The target was an Abi-like protein from Corynebacterium, or possibly one domain of it. The site was a largely hydrophobic surface formed by several helices, bordered by loops and by both ends of the chain.

Target sequence: MLVRNAMNGQLQEWNRRENGSPSWLLGAPASPLRNLTQGKRREALRRAQKSASNRSIHHPRYGAQITHDDALANTMFGMWKDILPNHDPDANPEKRENKNRVRMWEEALEAAFPHEVDPDGHTTYWRVAHLHLLRNRVSHMDSLLNVDVPDVIGDAFSLVGSIDPVLEQWLTGTSTVKEIYSIRPQ

The starting design was a 66-residue minibinder with two helices joined by a loop: MEEKEEKKEEEKEEFEILLYEFLLNIILLLFNSPVPPNDEEFKKIMKRLKKLIRELEKFVKKAKEE

Folding the sequences together gives this model.
Amino acid sequence: MLVRNAMNGQLQEWNRRENGSPSWLLGAPASPLRNLTQGKRREALRRAQKSASNRSIHHPRYGAQITHDDALANTMFGMWKDILPNHDPDANPEKRENKNRVRMWEEALEAAFPHEVDPDGHTTYWRVAHLHLLRNRVSHMDSLLNVDVPDVIGDAFSLVGSIDPVLEQWLTGTSTVKEIYSIRPQ
Amino acid sequence: MEEKEEKKEEEKEEFEILLYEFLLNIILLLFNSPVPPNDEEFKKIMKRLKKLIRELEKFVKKAKEE
């Protein structure tokens, strides 16, 4: 919700400026967003159409065309990670895709995180990448032994704070989640 | 056999279940939400996160008292 919606809002505004339409998921967006998301956009549209075709006759939007929001709801976590600047240790900065990810950060996505000073997107990239790993582990109920859970929870809260510090404060108030994990029953 | 070992294992299992639920709800808050945005669903996620935080804090308080 928070990160996806913040990034989408900036992409809609960017595409409105570049291509005249905020609906970058429904039609072909301007480059480089088009090239970065082509396969993932097609898949999101396919999943949204399938979901719409399975609606009951009692659904408020039964028979309706899918919207940008329908497609947005069907985007994969990995797409949102893969449009951020690539800071993997073995990333080739001269690869066209990686240059395009830097351009999207500079032109649109940095503004989604206004409460973080992160000019090259390094901090945001790694927070999202760690959360993607955690999400995969938790979703498959895999072992967390090789995941630094307290640090990933910290990444989550810091990512919220980079978007909305008041919401971060509300979530973390008197929270001791890092301490709780360090003293968990053995 | 030992009551202490059985109780310790039950506490570990309960803590892990709470931790997994907390992590799933954090992921839901950040990346998975109903569309269009729904204030009621957002409020439900936030309320559940607060409840899970309170339950996890009980483990910290109990551990410190021992």

Every structure and binding effect described here came from a computer prediction, and none was measured. Each step altered the current lead, the best design up to that point, and was judged against it.

The first step changed the binder's glutamate 11 to glutamine and leucine 30 to tyrosine. Glu11 only grazed the target's Pro185, while Leu30 lay against Leu2, Val3, Leu131 and Ala156, its backbone hydrogen-bonded to the target's first residues. The pair ranked worse, and the binder could not be placed reliably. A large, polar-tipped ring may have suited that greasy pocket poorly, though neither substitution was tried alone.

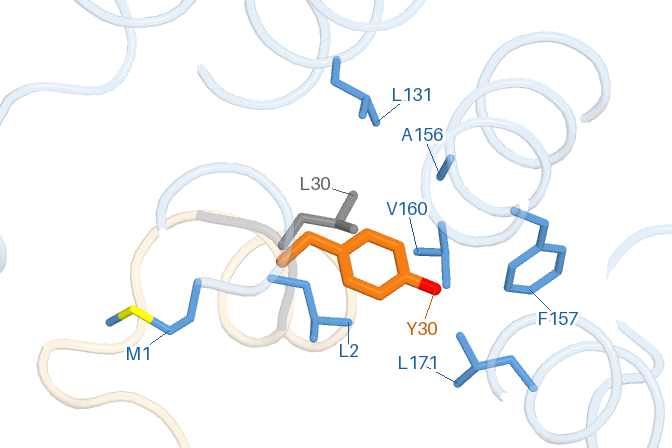
Leucine 30 to tyrosine near the target's Leu2, Leu131 and Ala156, with the old side chain gray, the new one orange and target residues blue. Dashes in these pictures mark polar contacts in a single prediction; the text counts only contacts that most of the models share.

Next came leucine 56 to valine, in the second helix, where the leucine rested on the target's Ile180. This was predicted to weaken binding and left the binder's position uncertain. Valine is shorter and less comfortable in a helix, either of which might have mattered.

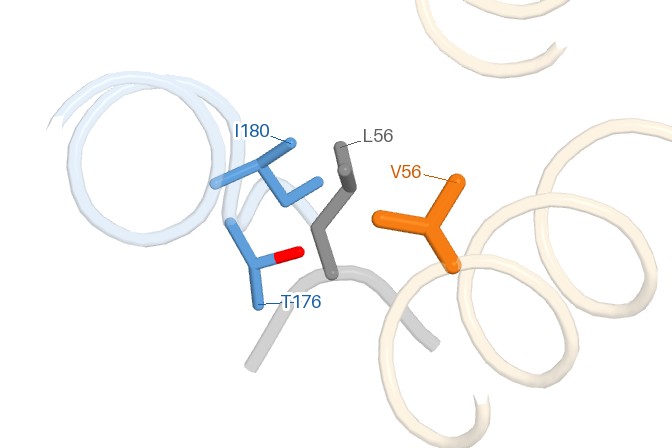
Leucine 56 to valine, with the target's Thr176 and Ile180.

The third step combined isoleucine 27 to tyrosine with leucine 30 to methionine. Ile27 leaned on the target's Arg135, and Leu30 sat in its hydrophobic pocket. The design ranked worse, with no trustworthy model of the complex to show which substitution was responsible.

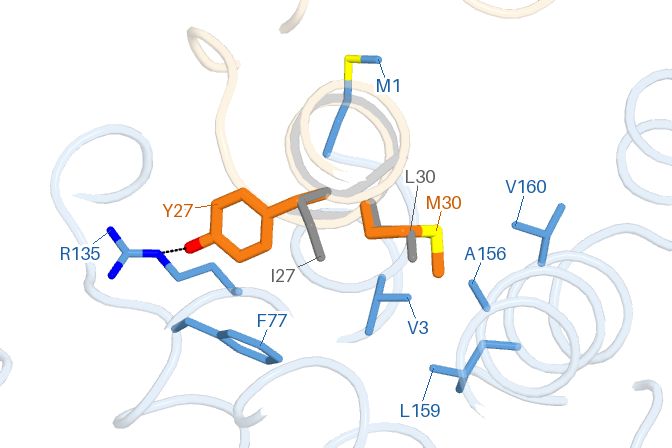
Isoleucine 27 to tyrosine and leucine 30 to methionine, with the target's Phe77, Arg135 and Ala156.

Phenylalanine 42 to valine followed, replacing a second-helix ring that touched the target's Met1 and Leu167. The design ranked better and became the current lead. Val42 met Met1 and Leu2, the binder's Leu28 gained a backbone hydrogen bond to Met1, and its Phe31 reached Trp80, although Val35 lost its contacts. The smaller side chain probably let the start of the target chain settle more snugly.

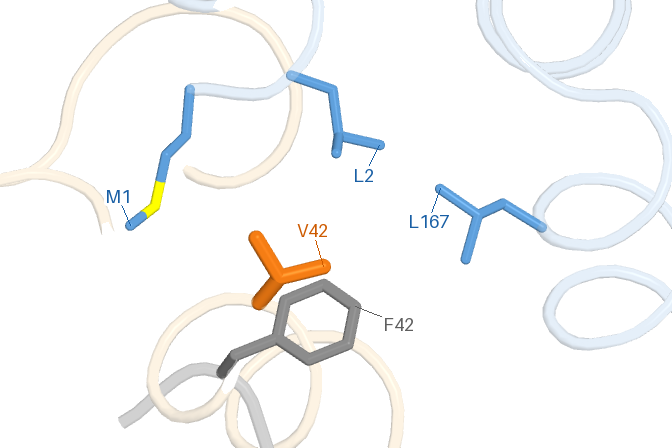
Phenylalanine 42 to valine, with the target's Met1, Leu2 and Leu167.

The fifth step changed leucine 29 to isoleucine, phenylalanine 31 to valine and lysine 43 to tyrosine. Leu29 touched the target's Leu2, Phe31 nestled among Val3, Phe77, Trp80 and Val128, and Lys43 had no lasting partner. The combination ranked worse and gave no dependable binding arrangement. Removing the ring from its aromatic neighbors was a plausible cause, but was not tested separately.

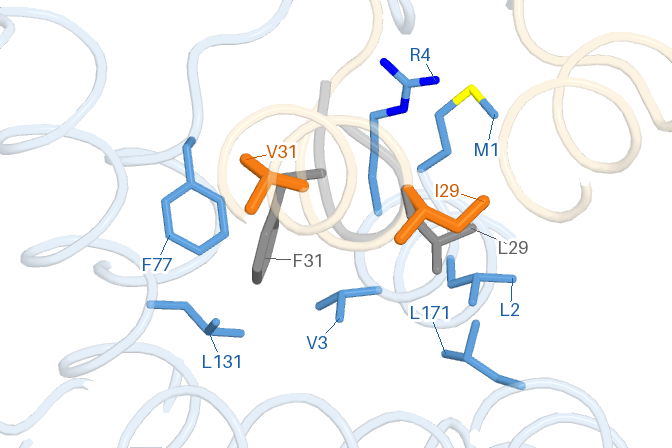
Leucine 29 to isoleucine and phenylalanine 31 to valine, with the target's Leu2, Val3 and Phe77.

Then came glutamate 11 to aspartate, shortening a side chain that lay on the target's Pro185. The ranking hardly moved, and the lead stayed. Asp11 kept that contact while a few others slipped, suggesting that the acid's length mattered little.

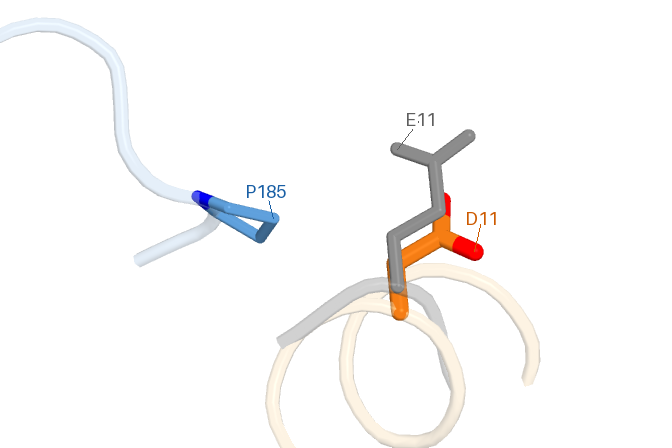
Glutamate 11 to aspartate, with the target's Pro185.

The seventh step was phenylalanine 22 to tyrosine, at a first-helix position touching the target's Ile153 and Val177. Predicted binding strengthened, and the substitution was kept. Tyr22 held on to Ile153 alone, while the binder's Leu29 gained Leu171, its Phe31 gained Leu159, and other contacts faded. The hydroxyl showed no hydrogen bond to the target, so the contacts offered no clear explanation.

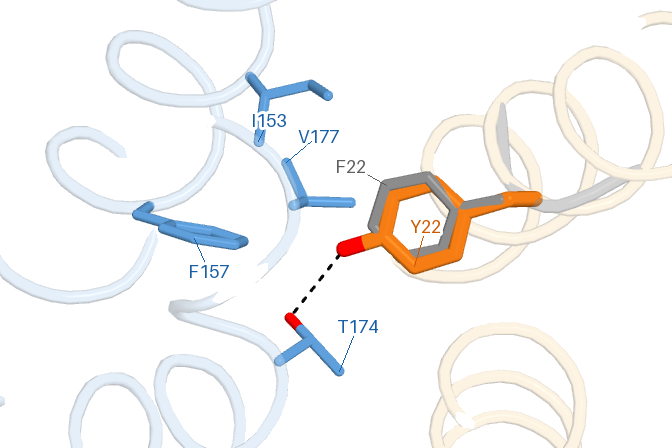
Phenylalanine 22 to tyrosine, with the target's Ile153, Phe157 and Val177.

Beside it came leucine 23 to phenylalanine. The leucine sat among the target's Leu134, Val138, Val149 and Ile153. This ranked worse. The ring traded Val138 for Leu144, and the binder's Tyr22 lost Ile153, suggesting that the extra bulk disturbed a well-filled pocket.

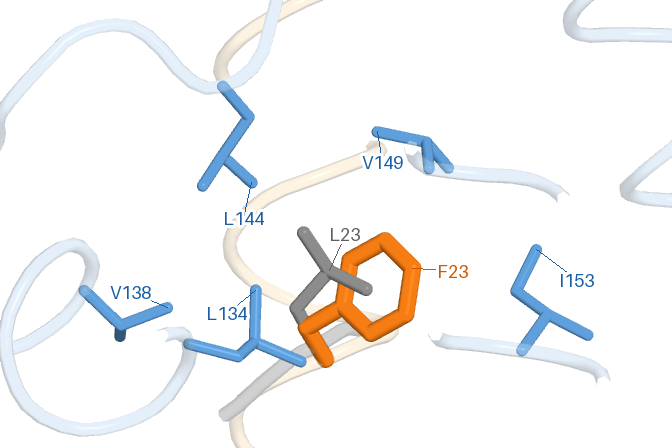
Leucine 23 to phenylalanine, with the target's Leu134, Val138, Leu144 and Ile153.

The ninth step joined lysine 12 to isoleucine, proline 37 to asparagine and alanine 63 to phenylalanine. Lys12 brushed the target's Pro185 and Gln186, the loop's Pro37 touched Asn5 and Asp69, and Ala63 had no steady contact. The design ranked about level and was set aside. Ile12 settled on Pro185 and Gln186, and Phe63 reached Pro185, but Asn37 only skimmed Asn5, so gains and losses may have canceled.

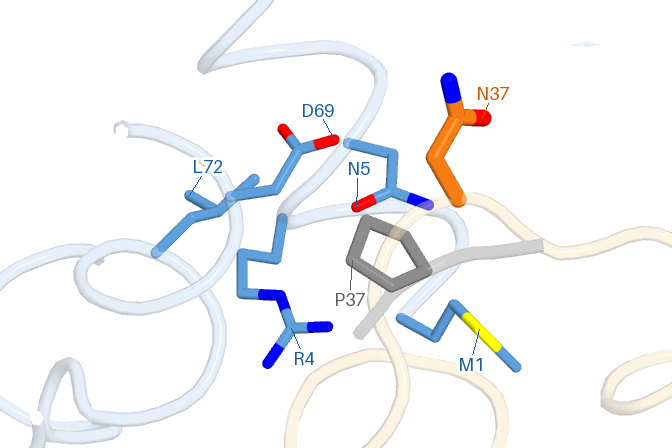
Proline 37 to asparagine, with the target's Asn5 and Asp69.

Leucine 49 to methionine and leucine 56 to methionine came next. Leu49 scarcely reached the target's Leu171, and Leu56 lay on Ile180. Together they ranked better and entered the lead. Both methionines touched the target only lightly, while the binder's Lys50 gained Thr174. Unlike valine, methionine is long and favors helices, which may have helped seat the second helix, though the contacts settled little.

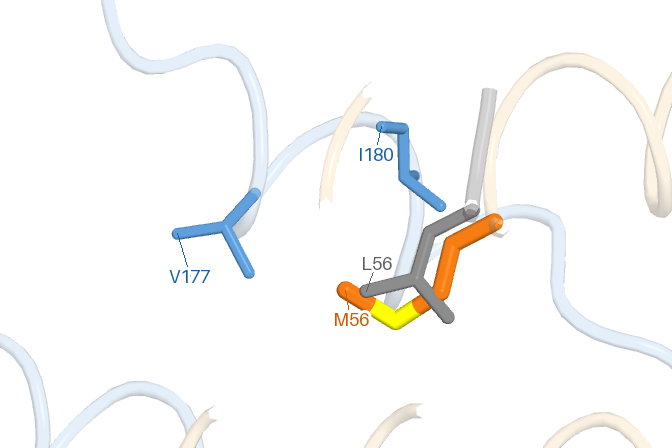
Leucine 56 to methionine, with the target's Val177 and Ile180.

The eleventh step paired leucine 23 to phenylalanine with alanine 63 to phenylalanine. Leu23 touched the target's Leu134, Val138 and Ile153, while Ala63 remained without a partner. The pair was predicted to weaken binding. Yet Phe23 added Leu144 and Val149, and Phe63 met Pro185. Given its earlier result alone, Phe23 was the likelier cause: more contact need not mean a better fit.

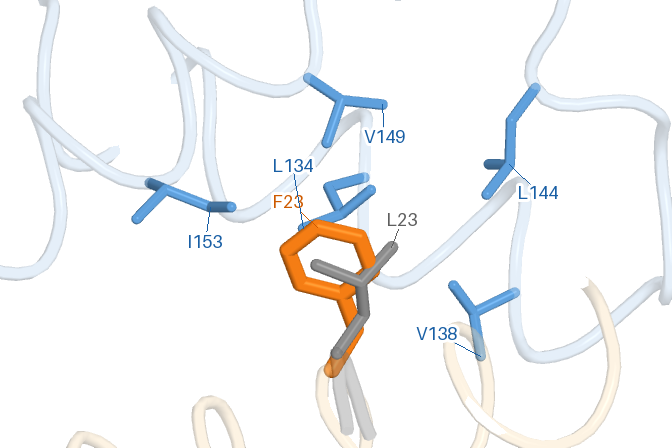
Leucine 23 to phenylalanine, with the target's Val138, Leu144 and Val149.

The twelfth step changed asparagine 32 to glycine, isoleucine 53 to glutamate and alanine 63 to phenylalanine. Asn32, in the loop, grazed the target's Met1, Phe77 and Arg135; Ile53 rested on Ser175; and Ala63 made no regular contact. The design ranked better, and all three were carried forward. Gly32 formed backbone hydrogen bonds with Met1 and Arg4 as the binder's Ser33 let go of them. Glu53 hydrogen-bonded to Ser175 and the backbone of Thr176, and Phe63 lay on Pro185. Glycine's flexibility and a polar partner for a polar patch could both have helped, but their shares could not be separated.

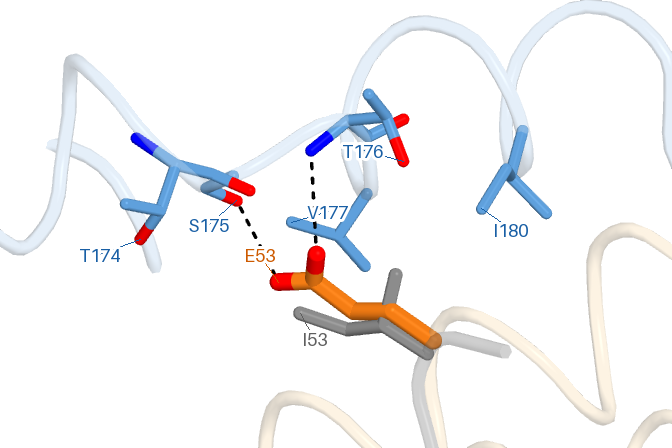
Isoleucine 53 to glutamate, with the target's Ser175, Thr176 and Val177.

Then came leucine 30 to phenylalanine, at the position touching the target's Val3, Leu131 and Ala156. It ranked worse. The ring preserved the backbone bonds and added Leu159 and Val160, but the binder's Leu24, Leu29 and Phe31 each lost a partner. It seemed to fit at its neighbors' expense.

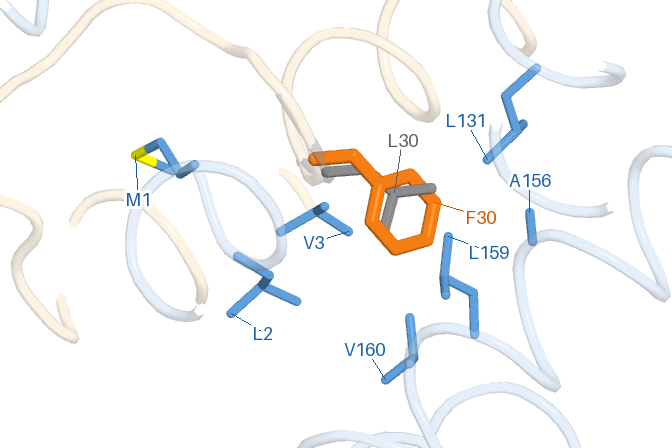
Leucine 30 to phenylalanine, with the target's Leu131, Ala156, Leu159 and Val160.

The fourteenth step combined glutamate 11 to leucine with proline 37 to asparagine. Glu11 lightly touched the target's Pro185, and Pro37 lay against Met1 and Asn5. The pair ranked better and joined the lead. Leu11 remained marginal, whereas Asn37 hydrogen-bonded to Asn5 and the binder's Pro34 backbone bonded to Arg4. Asn37 had made no such bond in the ninth step, so the loop, now carrying Gly32, may have positioned it better. A contribution from Leu11 could not be excluded.

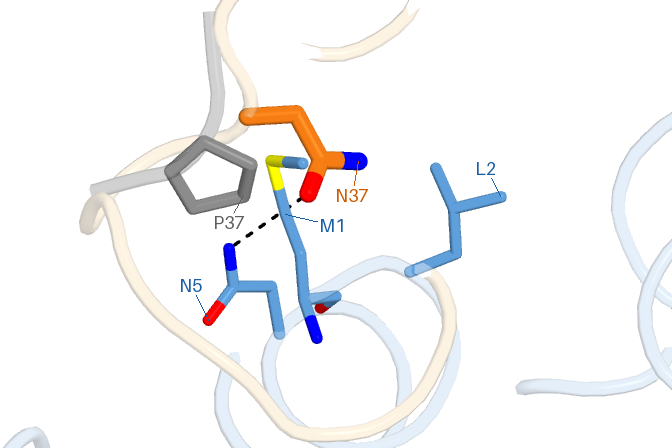
Proline 37 to asparagine, with the target's Met1, Leu2 and Asn5.

Lysine 12 to isoleucine then came with proline 36 to tyrosine. Lys12 lay on the target's Pro185 and Gln186, and Pro36 brushed Asn5 and Asp69. Predicted binding was essentially unchanged, and neither was kept. Ile12 matched the lysine's contacts, and Tyr36 found no stable partner. New packing elsewhere may have offset the loss of backbone bonds to Arg4.

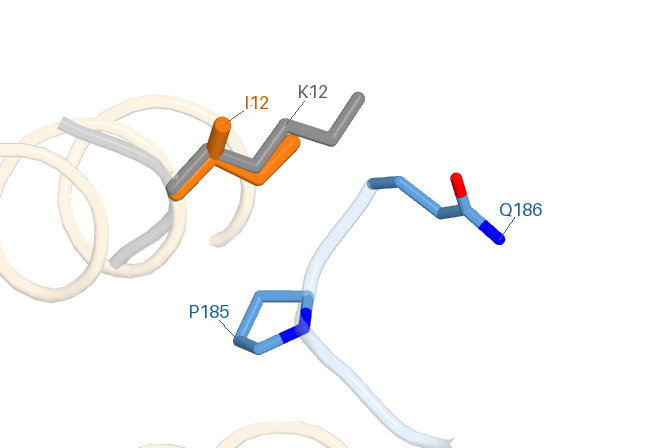
Lysine 12 to isoleucine, with the target's Pro185 and Gln186.

The best design overall came from the fourteenth step. It carried Leu11, Tyr22, Gly32, Asn37, Val42, Met49, Glu53, Met56 and Phe63, had a confidently modeled interface, and ranked far better than the start.

Final sequence: MEEKEEKKEELKEEFEILLYEYLLNIILLLFGSPVPNNDEEVKKIMKRMKKLEREMEKFVKKFKEE

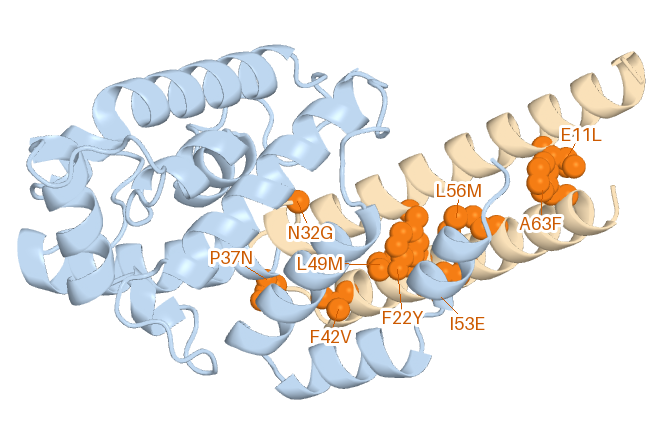
The final complex, with the target pale blue, the binder pale orange and side chains that differ from the start as orange spheres.

Taken together, the predictions favored a hydrophobic first helix of closely matched side chains. The binder's Leu23 suited the pocket around the target's Leu134, Val138 and Ile153, and Leu30 suited the one at Val3, Leu131 and Ala156, with phenylalanine disfavored at both. Phe31 sat beside the target's Phe77 and Trp80, and tyrosine was preferred to phenylalanine at binder position 22.

They also favored backbone hydrogen bonds from binder residues 28 to 34 to the start of the target chain, with a small valine at position 42 nearby. Polar partners, Asn37 for the target's Asn5 and Glu53 for Ser175 and Thr176, appeared in better-ranked designs, though only alongside other substitutions. Binder positions 11 and 12 seemed tolerant. What the predictions discouraged was valine at position 56 and extra bulk in pockets that leucine already filled.